The target was a subunit of the Komagataella transport protein particle (TRAPP) complex, with this sequence: MSLYLALIGTRDNPLYEMEIKMDPIRDFCPFIVHSALDIIEDLQWKTNQLYFKNIDNYDNYSISGYVTPGNIKFMILYQNLRSDEAIRQFFGELNDLYVKTLLSPFYTINEAIRSKAFDQKVRMLSRKYFNL

The starting binder was an antibody Fv: VH: EVQLQQSGAELVRAGSSVKMSCKASGYTITDYAMNWVKQRPGQGLEWIGYIDTRIGLIKYNEKFKGKTTLTVDKSSSTAYMQLRSLTSEDSAVYFCARSLAPRLMRLIAYWGQGTTLTVSS VL: DIQMTQTTSSLSASLGDRVTISCRASQDVYKALNWYQQKPDGTVSLLIYYASYLHSGVPSRFSGSGSGTDYSLTISNLEQEDIATYFCQQAQSRPLTFGGGTKLEIK

Folding the sequences together gives this model.
């Protein structure tokens, strides 16, 4: 199982990135995800849904997304994650973690999230839902 | 081998419309995004937009939204760009260019030879 | 819009030289930076994508480097066929934008 996660700001800027076992395509992951933002942008205005399952594929990898009310995109490029429900729940908890970051008086909205504690919590969520 | 053969030079009157073609060979046209790029002397290169019929997606540079229409005809393997309400500022060379890979719409890779448009007053 | 700047508009060098062409972005482009060659006949080709990856069929004397806002294209062992204009282009955010170009001539 492999995973590339990105939190993307309102100007297509990366706020946070994490990858697990993406070696074959690691250097391409940001490019793949940023192209898929064009798909999310089109879909988000057609529905009130926040979660977008399997919006595109790259080789044997799938792409899913989640758009926060503040128009921040959580993008996941993944292989062999068996459960759509697990991805949806992961995004839900990731959003809770992101909202707590927004409440900090020291975080400037739409800037990189450099917190080591945030990174550790995101990695714990990936273990919880995907055994990664 | 990927090849993009663009239609010939155009001389048109201001205020009219023009539709340029880009015939694709060596791949299935609907599997890749087709970008369009404008080149004016002294103004460099400008990205116009792309069309990706695989997922039904068209993205325009806001500067060209309303000026341009991008389409693809699968049966003839041809992409088209229509420009309307032409002015002298539309005089340029226009390129079609295919993305490097099916999902990398923003990564422009294989270019056609260009179509020269001259707009007369 | 992200502005791409190539401050050197033209450049002269001898066969066999090493040439470096610079490109600066108005903000971080996170290595989403491509290099294109336009030959005198108008033909455009991709050389380098994602700052440093050589496109298939491009000679190994071409290389790309950089991060953040500052990028460069290096041509080692310059050859006659390298007479062209070189453009950088960012793909980080729409609209995709190009540098003004650097024309390379051989003495």
């Amino acid at each position: 199982m492999s995973l590339y996660l990105a939190l993307i700001g309102t100007r297509d800027n990366p706020l946070y990135e994490m990858e697990i076992k993406m070696d074959p395509i690691r250097d391409f992951c940001p490019f793949i995800v940023h192209s898929a933002l064009d798909i999310i942008e089109d879909l988000q205005w057609k529905t009130n849904q926040l979660y977008f399952k399997n919006i595109d594929n790259y080789d044997n990898y799938s792409i899913s997304g989640y758009v926060t009310p503040g128009n921040i995109k959580f993008m996941i490029l993944y292989q062999n994650l068996r459960s759509d429900e697990a991805i949806r729940q992961f995004f839900g908890e990731l959003n809770d973690l992101y909202v707590k970051t927004l409440l900090s008086p020291f975080y400037t909205i739409n800037e990189a999230i450099r917190s080591k504690a945030f990174d550790q919590k995101v990695r714990m969520l990936s273990r919880k839902y995907f055994n990664l | 081998e990927v090849q993009l053969q663009q239609s010939g030079a155009e001389l048109v009157r201001a205020g009219s419309s023009v539709k340029m073609s880009c015939k694709a060979s060596g791949y299935t046209i609907t599997d890749y995004a087709m970008n369009w790029v404008k080149q004016r002397p002294g103004q460099g290169l400008e990205w116009i937009g792309y069309i990706d019929t695989r997922i039904g997606l068209i993205k325009y540079n806001e500067k060209f939204k309303g000026k341009t229409t991008l389409t693809v005809d699968k049966s003839s393997s041809t992409a088209y760009m229509q420009l309307r309400s032409l002015t002298s500022e539309d005089s340029a060379v226009y390129f079609c260019a295919r993305s490097l890979a099916p999902r990398l719409m923003r990564l422009i890779a294989y270019w056609g030879q260009g179509t020269t448009l001259t707009v007369s007053s | 819009d992200i502005q791409m700047t190539q401050t050197t508009s033209s450049l002269s060098a001898s066969l066999g030289d090493r040439v470096t062409i610079s490109c600066r972005a108005s903000q971080d482009v996170y290595k989403a930076l491509n290099w294109y060659q336009q030959k005198p006949d108008g033909t455009v080709s991709l050389l380098i994508y994602y700052a440093s990856y050589l496109h298939s069929g491009v000679p190994s004397r071409f290389s790309g480097s950089g991060s953040g806002t500052d990028y460069s294209l290096t041509i080692s062992n310059l050859e006659q066929e390298d007479i062209a204009t070189y453009f950088c282009q960012q793909a980080q955010s729409r609209p995709l934008t190009f540098g003004g170009g650097t024309k390379l001539e051989i003495k």

H: and L: mark the binder's heavy and light chains, each numbered sequentially; unprefixed residues are the target's. The site centred on a helical stretch with hydrophobic Phe28, Phe31 and Ile32 toward one end and acidic Asp38, Glu41 and Asp42 toward the other. It was flanked by a loop around Asp12 and by strand residues including Asp56 and Tyr58. All structures and binding effects here were computed, not measured.

## Mutant 1: H:54 and H:105

With tyrosine in place of H:Arg54 and isoleucine in place of H:Met105, the binder was expected to bind about as tightly as the start. The arginine's salt bridge to Asp56 disappeared, while the isoleucine kept the backbone hydrogen bond to Ser35 but lost Ile39. Those losses leave the tie unexplained, and the start remained the running best.

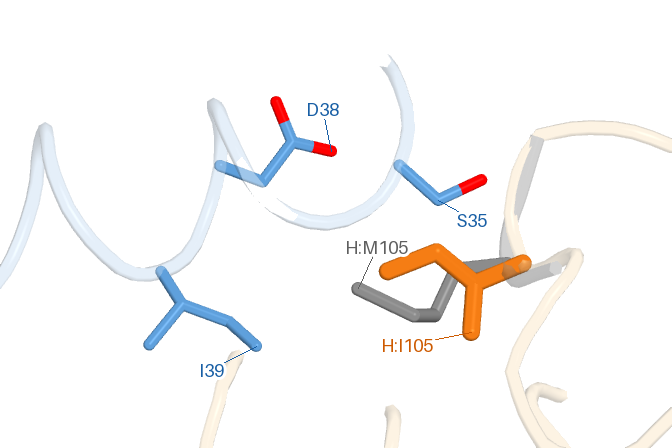
Isoleucine in place of H:Met105 near Ser35, Asp38 and Ile39, with the old side chain gray, the new one orange and target residues blue. Throughout, dashed lines are the polar contacts of just the one model drawn; the text counts only contacts that most of the models share.

## Mutant 2: L:49

Phenylalanine in place of L:Tyr49 gave a predicted hit comparable to the running best. Either ring at this framework position rested against Phe28, so the hydroxyl seemed dispensable. The tyrosine stayed.

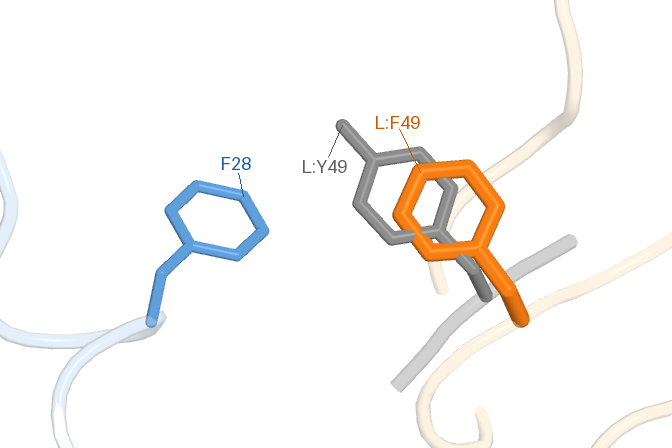
Phenylalanine in place of L:Tyr49, beside Phe28.

## Mutant 3: H:103

The variant with leucine in place of H:Arg103 was predicted to bind more tightly than the running best. In CDR-H3, the arginine had formed a salt bridge with Asp56 and hydrogen-bonded to the Asn57 backbone. Leucine gave those up and nestled against Ile32, Asp56, Tyr58 and Ile63. Covering this largely hydrophobic patch was probably worth more than a charge pair competing with water. The mutation was carried forward.

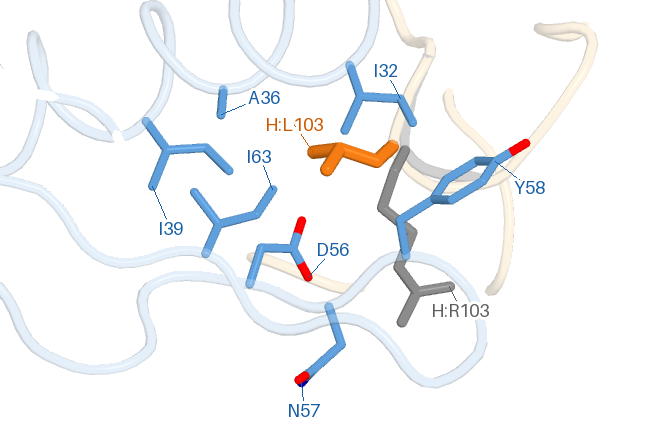
Leucine in place of H:Arg103, with Ile32, Asp56, Asn57, Tyr58 and Ile63 among the residues drawn.

## Mutant 4: L:30 and L:93

Computationally, the binder carrying arginine in place of L:Tyr30 and glutamate in place of L:Ser93 bound less well than the running best. The arginine kept Pro14, lost Asn13, and added a salt bridge to Glu17 and a hydrogen bond to His34. The serine had grazed Arg11 and Asp12, whereas the glutamate found no lasting partner. Losing the ring or putting an acid near Asp12 could each have hurt, and both mutations were dropped.

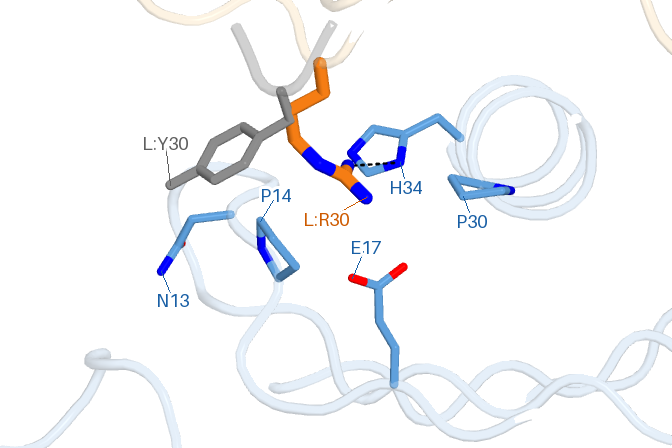
Arginine in place of L:Tyr30, with Asn13, Pro14, Glu17, Pro30 and His34.

## Mutant 5: H:104

With alanine in place of H:Leu104, the binder was expected to bind just as tightly. Alanine still reached Ile32 and also touched Phe31, suggesting that this part of CDR-H3 lay close enough for a methyl group to serve. The leucine was retained.

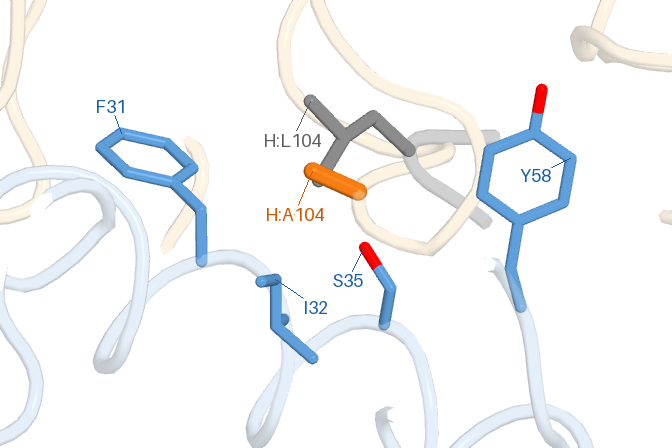
Alanine in place of H:Leu104, with Phe31, Ile32, Ser35 and Tyr58.

## Mutant 6: H:52, H:105 and L:92

Tyrosine in place of H:Asp52, histidine in place of H:Met105 and phenylalanine in place of L:Gln92 together gave a stronger predicted hit than the running best. The aspartate had made no persistent contact, but the tyrosine hydrogen-bonded to Asp56. The histidine kept Ile39 and lost Ser35. The phenylalanine traded a hydrogen bond to the Asp12 backbone for packing against Asp12 and His34, plus a bond from its own backbone to His34.

Removing an acid near an acidic surface and adding a ring beside His34 were both plausible gains, though neither was tested alone. All three mutations were carried forward.

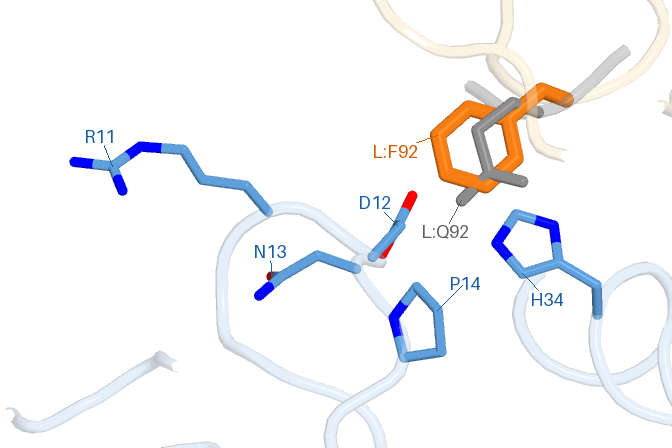
Phenylalanine in place of L:Gln92, with Arg11, Asp12, Asn13, Pro14 and His34.

## Mutant 7: L:30

The variant with phenylalanine in place of L:Tyr30 was predicted to bind as tightly as the running best. Both rings lay against Pro14, a familiar aromatic–proline pairing that needs no hydroxyl. The running best stood.

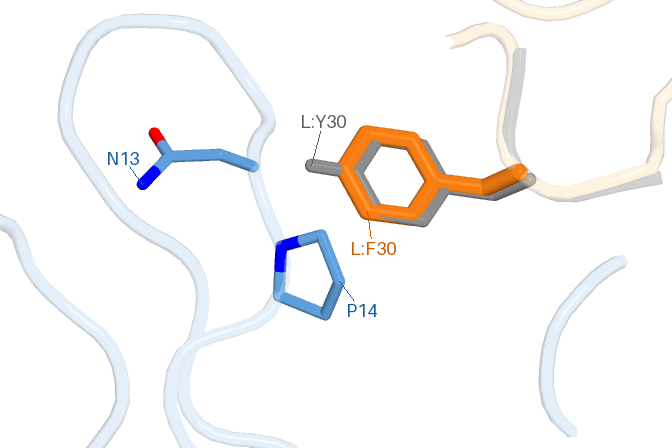
Phenylalanine in place of L:Tyr30, beside Asn13 and Pro14.

## Mutant 8: H:105, L:32 and L:93

In the model, the binder carrying arginine in place of H:His105, phenylalanine in place of L:Ala32 and arginine in place of L:Ser93 bound comparably to the running best. H:Arg105 added Ser35 contacts and a salt bridge to Asp56, while H:Tyr52 lost its bond to that aspartate. L:Phe32 extended the alanine's Phe31 contact to Pro30 and His34, and L:Arg93 paired with Asp12 where serine had been idle. The extra contacts brought no net predicted gain, so the set was not adopted.

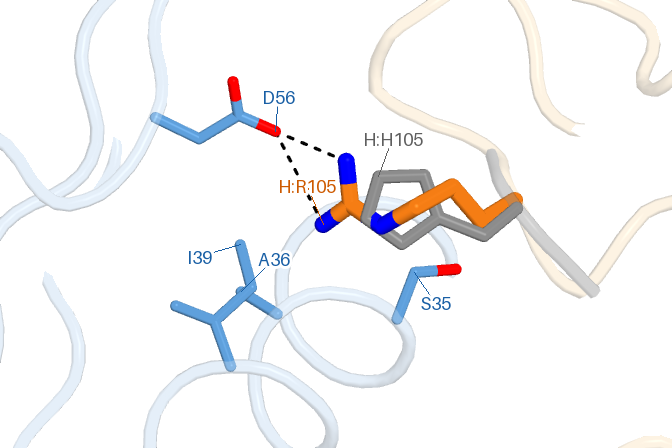
Arginine in place of H:His105, with Ser35, Ala36, Ile39 and Asp56.

## Mutant 9: L:31 and L:94

With alanine in place of L:Lys31 and serine in place of L:Arg94, the binder was expected to hold on about as tightly. L:31 only brushed Phe31 either way. The serine gave up the arginine's salt bridges to Asp38 and Glu41, but H:Lys59 picked up one to Asp38, perhaps compensating. Neither mutation was kept.

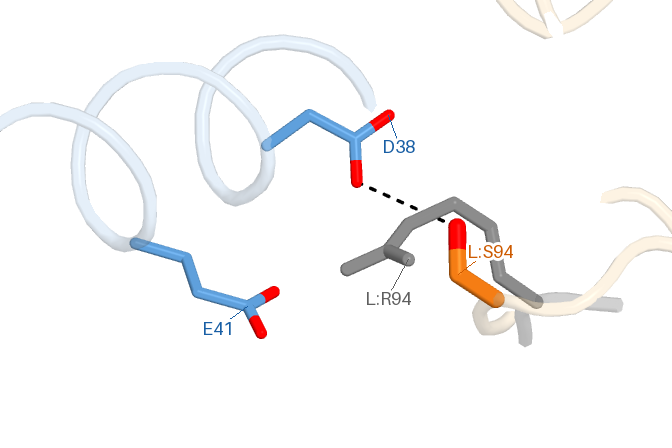
Serine in place of L:Arg94, with Asp38 and Glu41.

## Mutant 10: H:106

Lysine in place of H:Arg106 gave a predicted hit on a par with the running best. It preserved the salt bridge to Asp38 and lost the hydrogen bond to His34, which apparently mattered little. The arginine stayed.

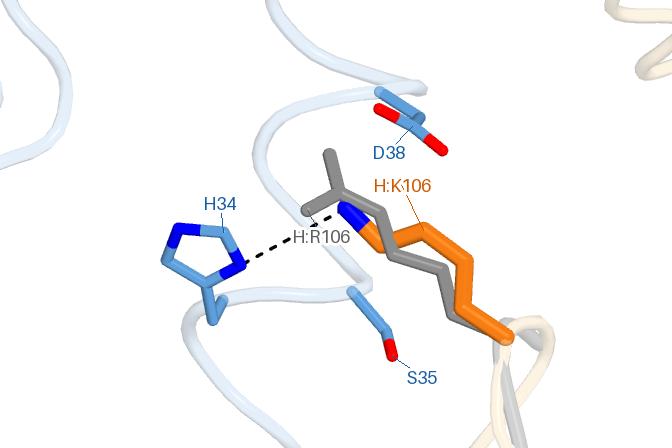
Lysine in place of H:Arg106, with His34, Ser35 and Asp38.

## Mutant 11: H:57, L:30 and L:92

The variant with isoleucine in place of H:Leu57, methionine in place of L:Tyr30 and glutamate in place of L:Phe92 was predicted to bind less tightly than the running best. Isoleucine kept the leucine's contacts with Asp38, Ile39 and Asp42. Methionine, however, only skimmed Pro14, and glutamate largely lost the ring's hold on Asp12 and His34. As in mutant 4, the L:30 ring was removed while an acid arrived near Asp12, so the two suspects could not be separated. The set was discarded.

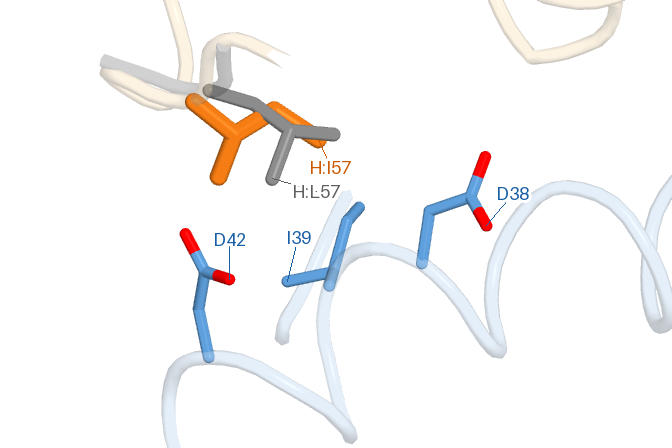
Isoleucine in place of H:Leu57, with Asp38, Ile39 and Asp42.

## Mutant 12: H:104 and H:106

Computationally, the binder carrying alanine in place of H:Leu104 and tyrosine in place of H:Arg106 bound much like the running best. Alanine kept Phe31 and Ile32. Tyrosine lay against His34 and Asp38 and replaced the Asp38 salt bridge with a hydrogen bond, so a positive charge did not seem essential here. The running best was unchanged.

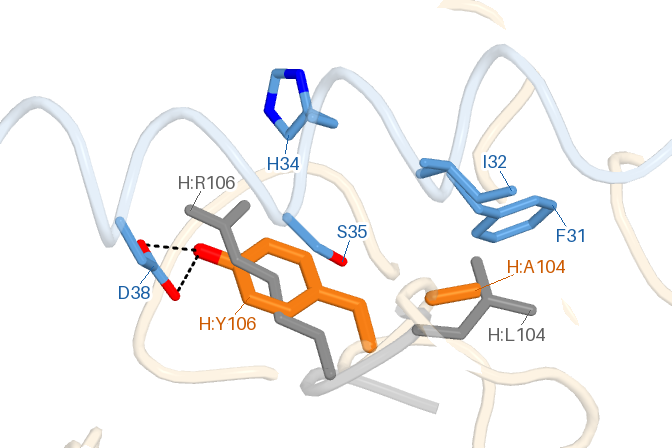
Tyrosine in place of H:Arg106 and alanine in place of H:Leu104, with Phe31, Ile32, His34, Ser35 and Asp38.

## Mutant 13: H:32, H:59 and H:106

With methionine in place of H:Tyr32, histidine in place of H:Lys59 and tyrosine in place of H:Arg106, the binder was expected to bind less tightly. H:Tyr106 made the same contacts as in mutant 12, and H:32 lost only a faint touch on Tyr58. Histidine, shorter and mostly uncharged, lost the lysine's salt bridges to Glu41 and Asp42 and its bond to the Asp38 backbone. That made it the likeliest cause, though it was not isolated. None was carried forward.

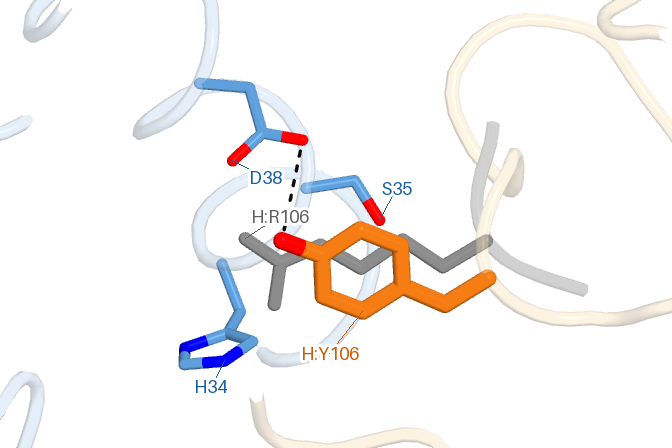
Tyrosine in place of H:Arg106, with His34, Ser35 and Asp38.

## Mutant 14: L:32 and L:93

Phenylalanine in place of L:Ala32 and arginine in place of L:Ser93 gave a stronger predicted hit than the running best. The ring again spread across Pro30, Phe31 and His34, while the arginine lay along Arg11 and formed a salt bridge with Asp12. Both were carried forward, sharing the credit. Mutant 8 differed only by also having H:Arg105, which therefore seemed to have cancelled the gain, perhaps by competing with H:Tyr52 for Asp56.

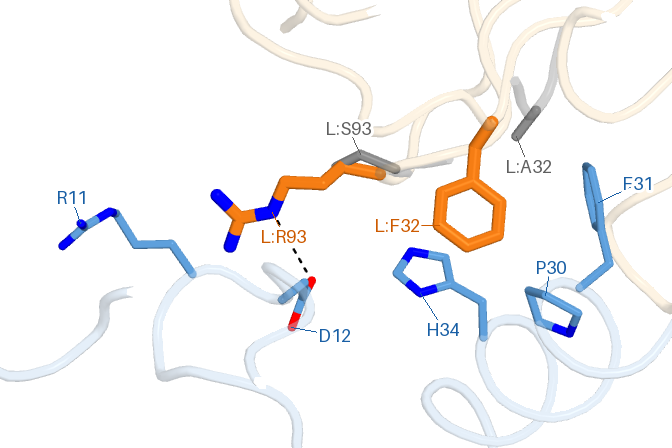
Phenylalanine in place of L:Ala32 and arginine in place of L:Ser93, with Arg11, Asp12, Pro30, Phe31 and His34.

## Mutant 15: H:57 and L:34

The variant with isoleucine in place of H:Leu57 and threonine in place of L:Asn34 was predicted to bind about as tightly as the running best. Isoleucine loosened the leucine's contact with Asp38 and Ile39, and L:34 remained marginal to Phe31. Both positions seemed tolerant of modest change, and neither mutation was adopted.

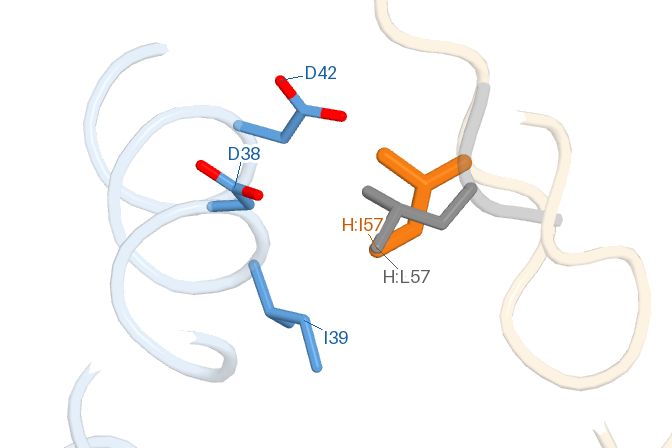
Isoleucine in place of H:Leu57, with Asp38, Ile39 and Asp42.

## What the predictions favored

Mutant 14 was the overall best, with a confidently modelled interface and far better predicted binding than the start. It carried the mutations H:Tyr52, H:Leu103, H:His105, L:Phe32, L:Phe92 and L:Arg93, giving this sequence: VH: EVQLQQSGAELVRAGSSVKMSCKASGYTITDYAMNWVKQRPGQGLEWIGYIYTRIGLIKYNEKFKGKTTLTVDKSSSTAYMQLRSLTSEDSAVYFCARSLAPLLHRLIAYWGQGTTLTVSS VL: DIQMTQTTSSLSASLGDRVTISCRASQDVYKFLNWYQQKPDGTVSLLIYYASYLHSGVPSRFSGSGSGTDYSLTISNLEQEDIATYFCQQAFRRPLTFGGGTKLEIK

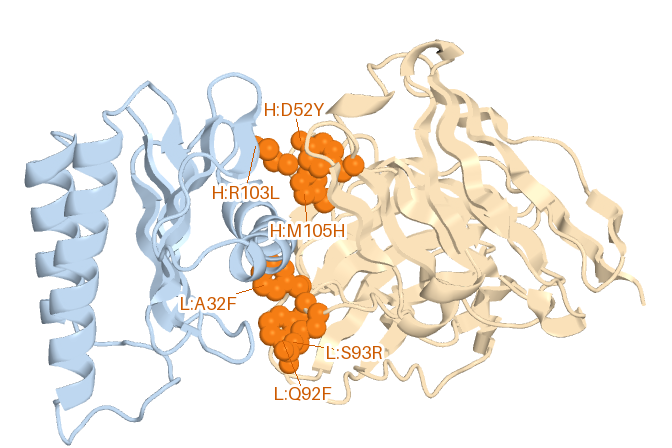
The whole final complex, with the target pale blue, the binder pale orange and side chains that differ from the start as orange spheres.

The predictions favored a hydrophobic centre. The clearest single lesson was leucine over arginine at H:103, facing Ile32 and Tyr58. H:104 could be large or small against Phe31 and Ile32, while rings at L:32, L:49, L:50 and L:92 covered Phe28, Pro30, Phe31 and His34. Either tyrosine or phenylalanine suited L:30, against Pro14.

Around that centre, the favored designs met the target's acids with positive charges or hydrogen-bond donors: L:Arg93 at Asp12, H:Tyr52 and H:His105 at Asp56, and H:Lys59 at Glu41 and Asp42. Arginine, lysine or tyrosine at H:106 could engage Asp38, and the salt bridges from L:Arg94 appeared expendable.

Extra charge pairs did not always help, as arginine at H:103 and H:105 showed. The other things to avoid, inferred only from combined mutations, were acids at L:92 or L:93, loss of the L:30 ring and loss of H:Lys59.